The target is the bacterial UPF0310 protein SMU_442: MVKFWVGVVSENHVKRGVDGGFCQVCHGKGGPLRRMKKGDYLLYYSPKIALDSNQKLQAFTAAGKMKDDRVYQFEMAPDFIPFRRDVEYYRSVQPCPIETARQHPDWKTYASQLRYGHFEVSRDFFMYIFNAMKLE

The starting binder is a 115-residue nanobody: EVQLVESGGGLVQTGDSLRLSCAASGSNLSDYDIAWFRQAPGKQRELVARVKEDGKITYADFAKVRFTISRDTAKQTVYLQMSSLRPEDTAVYYCAVLYMSFVYWGQGTQVTVSS

Predicted starting complex, target first:
Amino acid sequence: MVKFWVGVVSENHVKRGVDGGFCQVCHGKGGPLRRMKKGDYLLYYSPKIALDSNQKLQAFTAAGKMKDDRVYQFEMAPDFIPFRRDVEYYRSVQPCPIETARQHPDWKTYASQLRYGHFEVSRDFFMYIFNAMKLE
Amino acid sequence: EVQLVESGGGLVQTGDSLRLSCAASGSNLSDYDIAWFRQAPGKQRELVARVKEDGKITYADFAKVRFTISRDTAKQTVYLQMSSLRPEDTAVYYCAVLYMSFVYWGQGTQVTVSS
């Protein structure tokens, strides 16, 4: 059964992942990535534009599908080799602000899970957000 | 953006102690990993010590006994206490924030240990 996931990541990290065709969640840990399977969907929620930004964004910023099951490491600095996983991202999307998500009956449940950084959502919730992200 | 300012470097003698400080602005230090790296002339930059966002600490083998990393989240500052310094510790020491697809570097502070 295909699963639908939310990852909590600042927009600048999302943009880098979209450009590179990869995802990272939970501080670059491998465990959360291993829970997803090829063909599962990922939806990014970005609370901020960047880690060090005073500007809140509070929007869903990207969506994609797991390209394969490969979890791999990438060296960013000596001894800093966080985990990644490849994603086929939808290219023509707009941000969905948190205000839209709050209209969904399940939002209260999912809002409490944002602190975990990576969690499963229903197909209905995923499609609700993704439909708001589609450009006409 | 994350801004990191190192201080406390200088010229010292073998056997001396020195405390490096790294002041961060633009984000909460408890949200990500902070590390000290060093780079001697002609050598690759290497990890000295790392404190993870969950508080776990990792040291390079050369640093385990003589160096201590600590974090003061109220002051948004990370420290490297160095003791029993040796000439081979001579390097530029860098503070870094490590977070997934980004590494944020400070400008570095020179530590020179003379005989």
């Amino acid at each position: 059964m295909v699963k639908f996931w939310v990852g909590v990541v600042s927009e600048n990290h999302v943009k880098r992942g979209v450009d590179g065709g990869f995802c990272q969640v939970c501080h670059g840990k491998g465990g959360p990535l291993r829970r997803m399977k090829k063909g599962d969907y990922l939806l990014y929620y970005s609370p901020k534009i960047a880690l060090d930004s005073n500007q809140k964004l509070q929007a869903f910023t990207a969506a994609g599908k797991m390209k394969d099951d490969r979890v791999y490491q990438f060296e960013m600095a000596p001894d800093f080799i966080p985990f990644r996983r490849d994603v086929e991202y939808y290219r023509s999307v707009q941000p969905c602000p948190i205000e839209t998500a709050r209209q969904h009956p399940d939002w209260k449940t999912y809002a409490s899970q944002l602190r975990y950084g990576h969690f499963e959502v229903s197909r209905d919730f995923f499609m609700y957000i993704f439909n708001a992200m589609k450009l006409e | 953006e994350v801004q990191l300012v190192e201080s406390g470097g200088g010229l010292v003698q073998t056997g001396d102690s020195l405390r490096l400080s790294c002041a961060a602005s633009g984000s909460n230090l408890s949200d990500y990993d902070i590390a000290w790296f060093r780079q001697a002339p002609g050598k690759q930059r290497e990890l000295v010590a790392r404190v993870k966002e969950d508080g776990k600490i990792t040291y390079a083998d050369f640093a385990k006994v003589r160096f201590t990393i600590s974090r003061d989240t109220a002051k948004q500052t990370v420290y490297l206490q160095m003791s029993s310094l040796r000439p081979e510790d001579t390097a530029v020491y860098y503070c870094a924030v490590l977070y997934m697809s980004f590494v944020y570097w400070g400008q570095g502070t020179q530590v020179t240990v003379s005989s």

The site spans a target helix bearing N12, H13, R16 and G17, the strand residue V9, and loops carrying F22 to G28, L51 and D52, and M76 to P82. The binder's CDR3 lies against the helix and around target Q24, its N-terminus and CDR1 meet target L51 and D52, and its framework and CDR2 residue R50 reach target A77 to D79. Numbering is sequential along each chain and follows no antibody scheme. Every structure and binding outcome here is computed, and none is measured.

Round 1 applies D31Y+Y99D+S101W to the starting binder. Predicted target engagement improves, and this becomes the working design. W101 gives up serine's hydrogen bonds to target H13, R16 and Q24, but its large ring lies against those residues as well as V9 and F22. D99 trades tyrosine's contacts with target H27 and L51 for a hydrogen bond to H13. Y31 rests on target L51 and D52, where aspartate only grazed H27. Binder N28 and Y32 gain hydrogen bonds to target D52 as V2 and S27 lose their hold on it. Greater burial plausibly helps, but the substitutions share the credit.

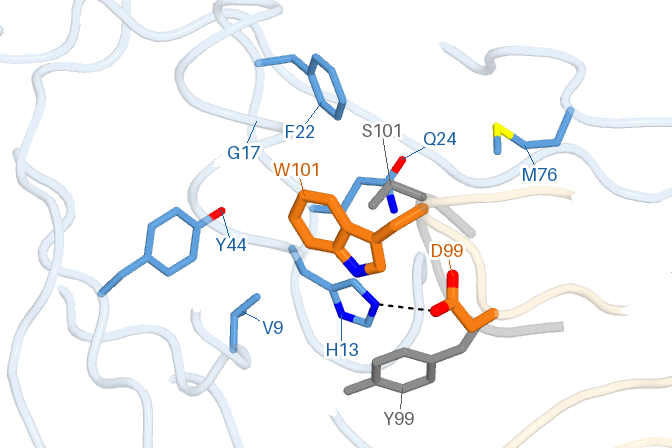
S101W and Y99D, with old side chains in gray, new ones in orange, and target residues including V9, H13, F22 and Q24 in blue. Only one of the repeated predictions is pictured each time, with dashes for its possible hydrogen bonds; only those that persist from model to model count as bonds in the text.

Round 2 introduces Y31L+D54S+W101F, which is predicted to lower binding. L31 keeps target D52 but loses L51, and binder position 54 has no stable contact either way. F101 reaches the same target residues as tryptophan, though its smaller ring may fill the space less well. Either reduction in size could explain the loss.

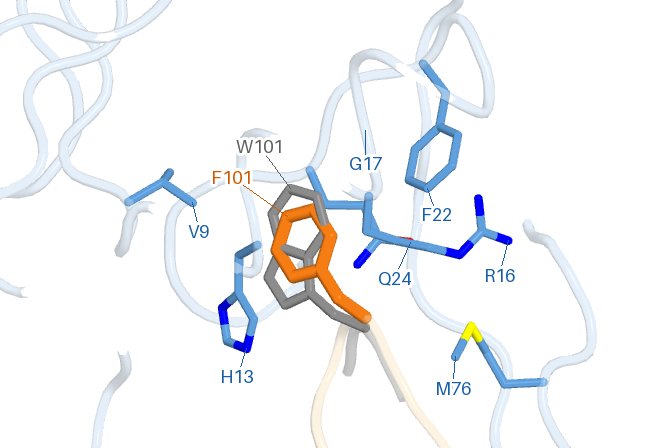
W101F among target V9, H13, R16, F22 and Q24.

In round 3, the S27A+D33E variant is predicted to bind more tightly than the working design, and it is carried forward. The contacts do not explain the gain: binder position 27 still only brushes target D52, and E33 lies against target F80 as aspartate did.

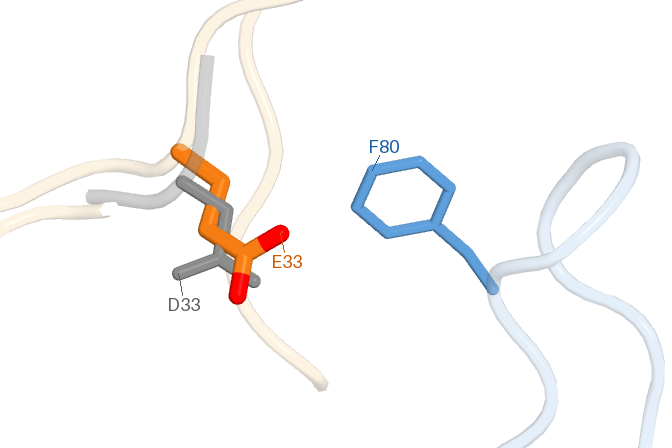
D33E beside target F80.

Round 4 tries N28D+E33D+W101F, and predicted engagement falls sharply. D28 preserves the backbone hydrogen bond to target D52, but puts a negative charge beside that acid. The shorter D33 scarcely reaches target F80, which binder F37 also loses. F101 again retains tryptophan's neighbors. Charge repulsion and looser packing are both possible causes.

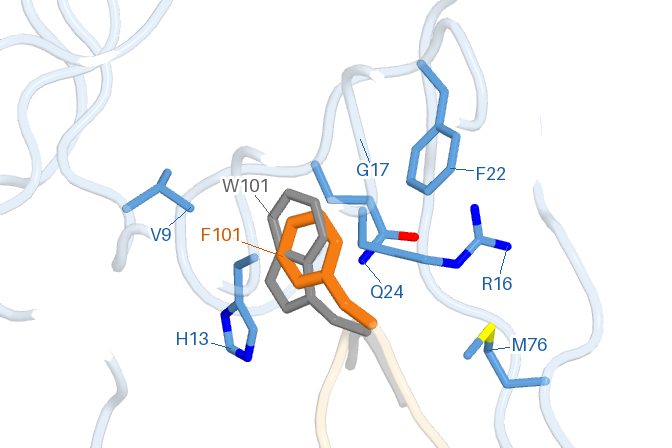
W101F with target V9, H13, R16, G17 and F22.

Introducing Y32W+F102L in round 5 is expected to weaken binding. W32 stays against target D52 and adds a hydrogen bond to it. L102 keeps target H13 and R16 but no longer reaches N12, and binder D99 loses its packing against H13. Thinner coverage of the helix may outweigh the new bond.

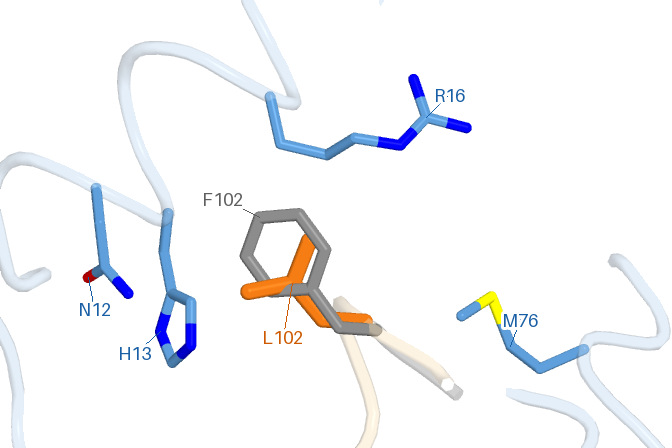
F102L beside target N12, H13, R16 and M76.

The Y32S+R50L variant of round 6 is predicted to bind less tightly than the working design. Serine hardly reaches target D52, where the tyrosine rested. L50 keeps contact with target F80, but its hydrocarbon side chain cannot replace arginine's hydrogen bond to the D79 backbone. Binder Y31 also loses target L51, so the cost may be spread over both loops.

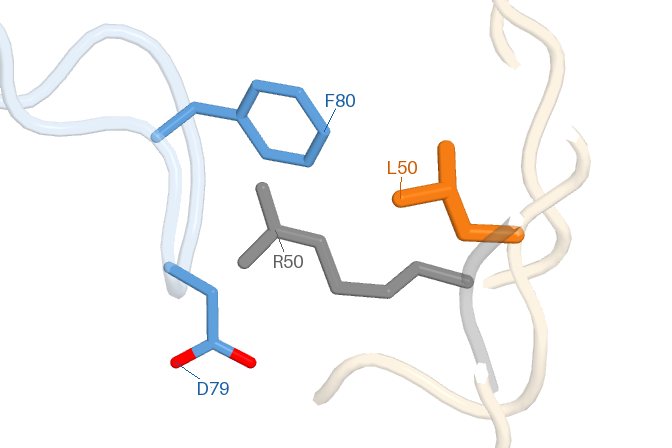
R50L beside target D79 and F80.

Round 7 makes A35I+F102M+V103N. Predicted engagement is greatly reduced, and the variant cannot be placed reliably on the target. In the working design, A35 touches target F80, F102 covers target N12, H13 and R16, and V103 meets target M76. Added bulk, a lost ring and a polar amide beside methionine could each disturb that fit.

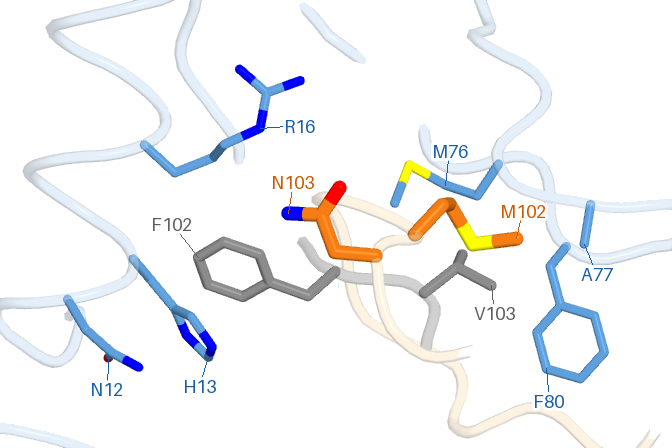
F102M and V103N laid onto the earlier design's pose, with target N12, H13, R16, M76 and F80.

Round 8 introduces D99H alone, which is predicted to lower binding. Histidine touches target L51 and gives up aspartate's hydrogen bond and packing with H13. Binder M100 gains contacts around target Q24, while binder Y31, E33 and F37 lose theirs with target L51, F80 and A77, respectively. The result suggests that a short hydrogen-bond acceptor suits this spot better than a ring.

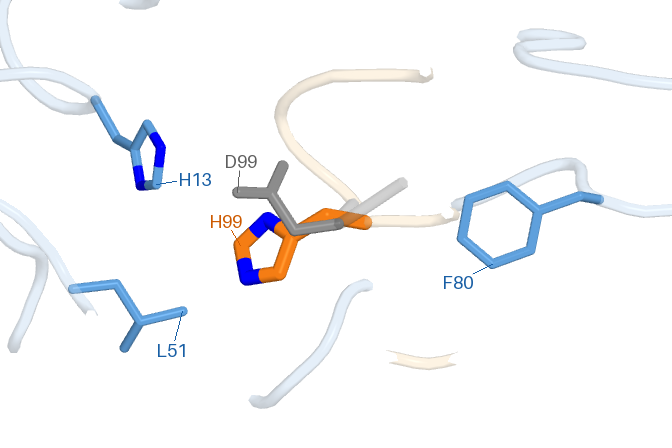
D99H with target H13, L51 and F80.

In round 9, the N28D+W101N variant is expected to bind far more weakly than the working design. No dependable bound structure emerges, so only the old contacts offer clues. Asparagine is probably too small and polar to cover the surface under W101, and D28 would bring an acid close to target D52.

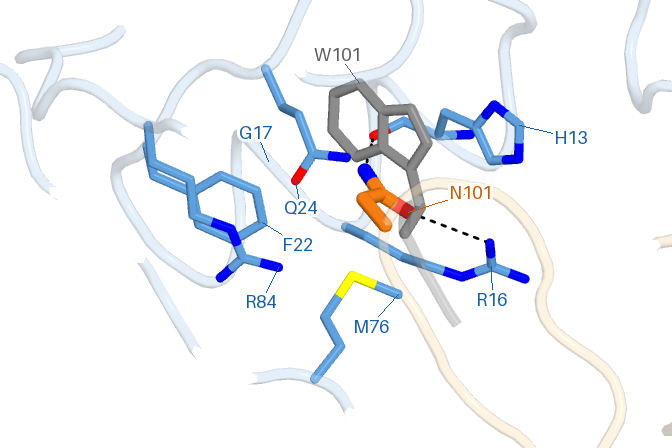
W101N with target H13, R16, F22, Q24 and R84.

Round 10 tests W101Q by itself. Predicted engagement drops steeply, and the binding geometry is again uncertain. Here the loss belongs to binder position 101 alone. Glutamine can form hydrogen bonds, but these apparently cannot replace a broad ring against target V9, H13, R16, F22 and Q24.

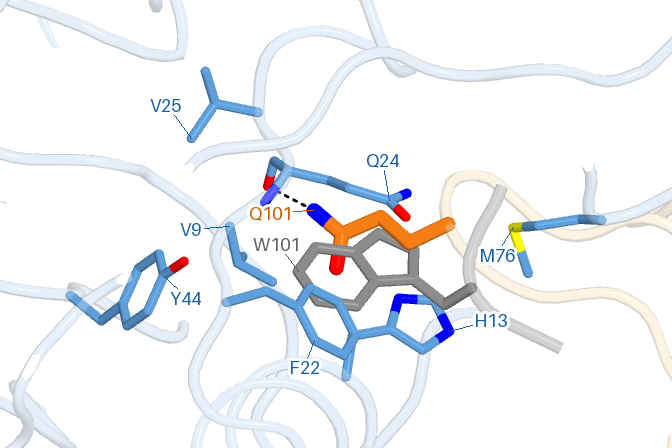
W101Q with target V9, H13, F22, Q24 and Y44.

Introducing N28D+W101F+F102G in round 11 is expected to lower binding severely, and the complex has no trustworthy arrangement. Both binder aromatics facing target H13 and R16 are altered: one shrinks and the other disappears. Glycine may also loosen CDR3, although these effects cannot be separated from that of D28.

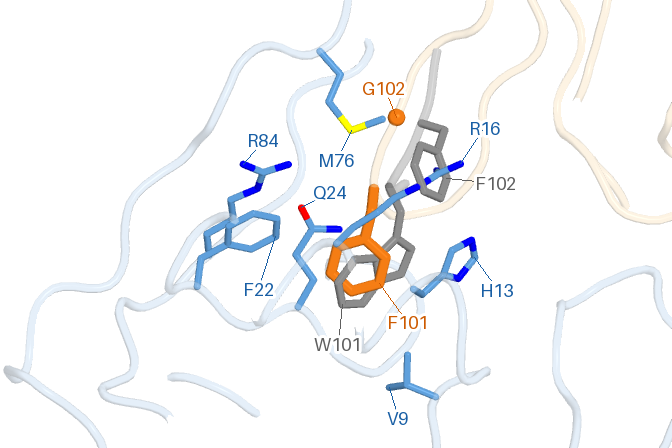
W101F and F102G with target V9, H13, R16, F22 and Q24.

The A27F+Y32M+A35G variant of round 12 is expected to bind less well than the working design. Despite its size, F27 only skims target D52, as alanine did, and M32 keeps tyrosine's contact there. G35 loses target F80, and binder Y31 loses target L51. The variant seems to shed nonpolar contact without gaining any in return.

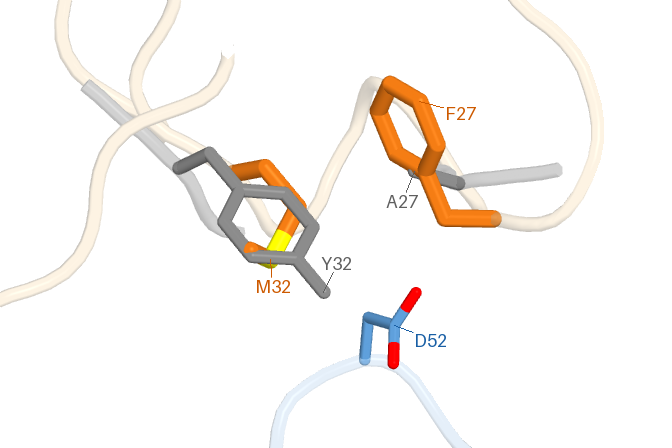
Y32M and A27F beside target D52.

Round 13 makes M100P, and predicted engagement improves, so the substitution joins the working design. Proline retains the backbone hydrogen bond to target Q24 and the contacts with H27 and P82, and adds G28 and F80. Binder Y32 gains target L51 and binder V103 gains target F80, while binder E33, F37 and L47 lose contacts with target F80 or D79. The compact ring appears to fit well between the target loops, and its restricted backbone may steady CDR3 next to W101.

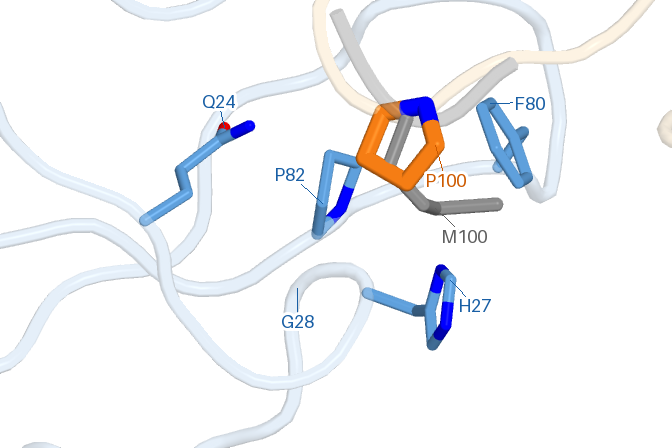
M100P among target Q24, H27, G28, F80 and P82.

Round 14 introduces A27S+N28D+K52Y, which is predicted to weaken binding. S27 gains a hydrogen bond to target D52, while D28 keeps its backbone bond to that residue but loses the packing. Binder position 52 makes no lasting contact as lysine or tyrosine. Adding an acid and removing a base may be unfavorable at a site that includes target D52 and D79.

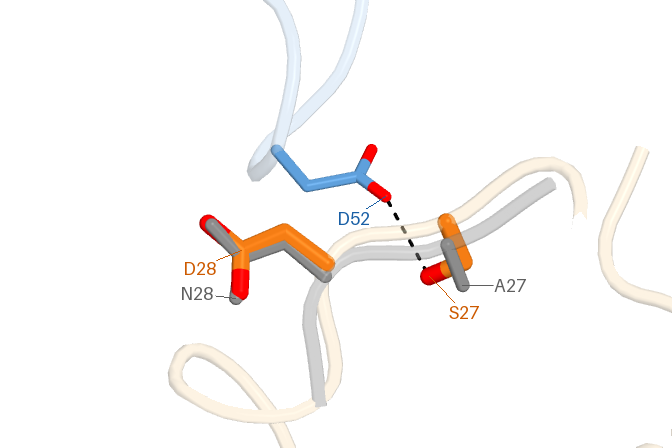
N28D and A27S beside target D52.

In round 15, the Y31H+W101Q variant is expected to bind much less tightly than the working design. H31 hydrogen-bonds to target D52 in place of tyrosine's packing against L51 and D52. Q101 holds target H13 and Q24 but loses V9, R16, G17 and F22, and binder F102 slips off H13. Given round 10, W101Q is probably the main cause.

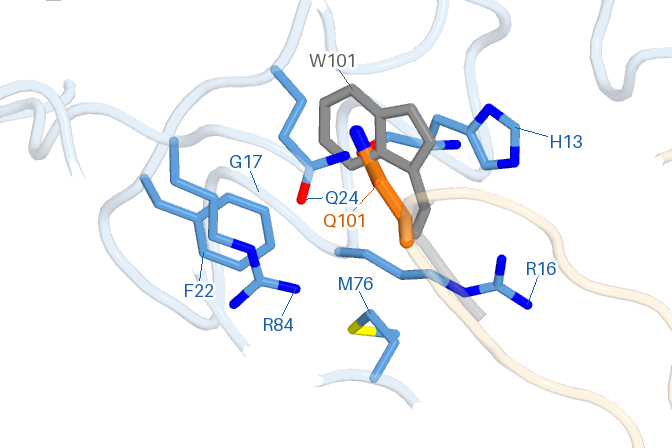
W101Q with target H13, R16, G17, F22 and Q24.

Round 16 combines D99G+P100M+W101F. Predicted engagement is far below that of the working design, with no reliable placement on the target. The substitutions remove the side chain that bonds to target H13, undo the proline and shrink the ring beside target F22. A more flexible, less closely fitted CDR3 is a reasonable explanation.

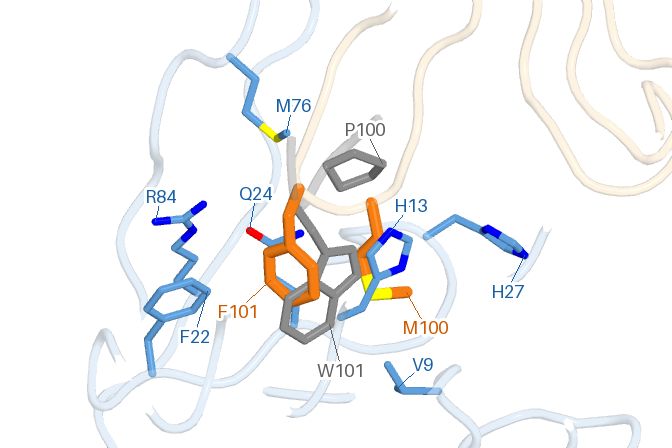
W101F and P100M with target V9, H13, F22, Q24 and H27.

Introducing R50F in round 17 is expected to lower binding greatly. Arginine's hydrogen bond to the backbone of target D79 disappears, and phenylalanine finds no consistent contact of its own. Since the other contacts are unchanged, the long, positively charged donor seems important beside this acidic residue, which also fits the result with leucine in round 6.

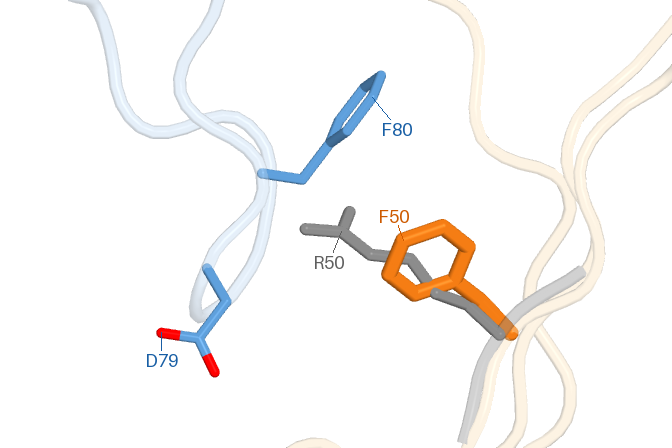
R50F beside target D79 and F80.

The W101N variant of round 18 is predicted to bind far less tightly than the working design. Of the surface that tryptophan covered, asparagine retains only target H13. Binder F102 also loses H13, and binder N28 loses both its hydrogen bond and its packing with target D52. The tryptophan may therefore help seat the whole binder as well as fill its own site.

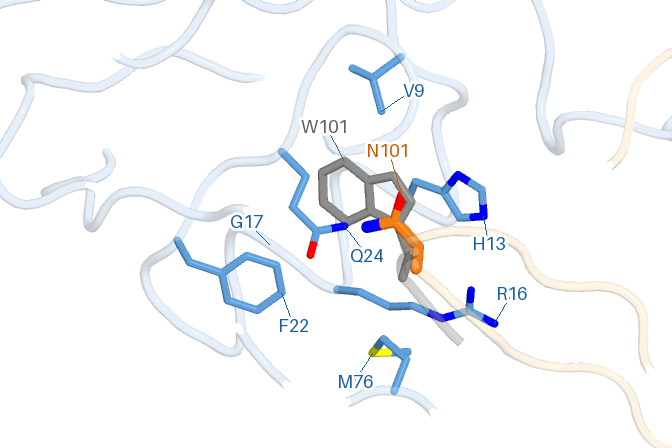
W101N among target V9, H13, R16, G17, F22 and Q24.

The best design overall is the one from round 13. It carries S27A+D31Y+D33E+Y99D+M100P+S101W, has a confidently modelled interface, and is predicted to bind far better than the starting binder.

Its sequence is: EVQLVESGGGLVQTGDSLRLSCAASGANLSYYEIAWFRQAPGKQRELVARVKEDGKITYADFAKVRFTISRDTAKQTVYLQMSSLRPEDTAVYYCAVLDPWFVYWGQGTQVTVSS

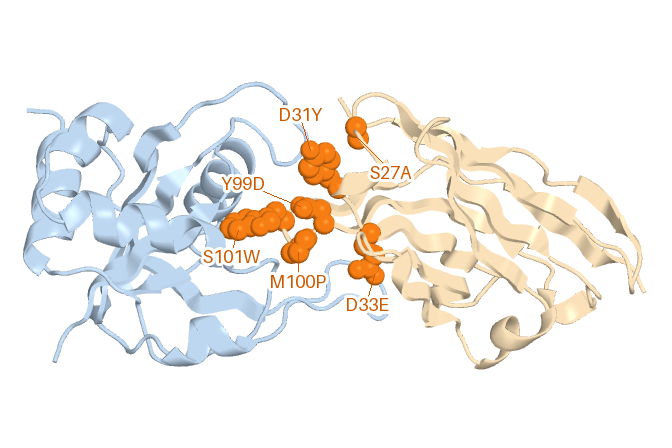
The whole final complex, with the target in pale blue, the binder in pale orange and the side chains that differ from the start as orange spheres.

The predictions favor an interface centered on binder positions 99 to 102. They prefer tryptophan at 101, spread across target V9, H13, R16, G17, F22 and Q24. Beside it they favor aspartate at 99 to hydrogen-bond with target H13, and proline at 100 to fit against target H27, G28, F80 and P82. Outside CDR3, they favor arginine at 50 to reach the backbone of target D79. Single substitutions support each of these choices.

The evidence is less direct for binder F102 against the target helix, and for binder N28, Y31 and Y32 around target L51 and D52, because these change only in combination. The same holds for binder A27 and E33, which help as a pair for no evident structural reason. Binder F37, L98, V103 and W105 supply a nonpolar surface for the target loop from M76 to F80.

The predictions argue most strongly against a polar amide at binder position 101 or a hydrophobic replacement for R50. Every variant containing W101F or N28D also fares worse, as does every one that replaces Y32 or F102, though none of these is tested alone. An extra hydrogen bond to target D52 does not rescue variants that give up packing, so the predictions favor preserving close fit and aromatic coverage along with the polar contacts to target H13 and D79.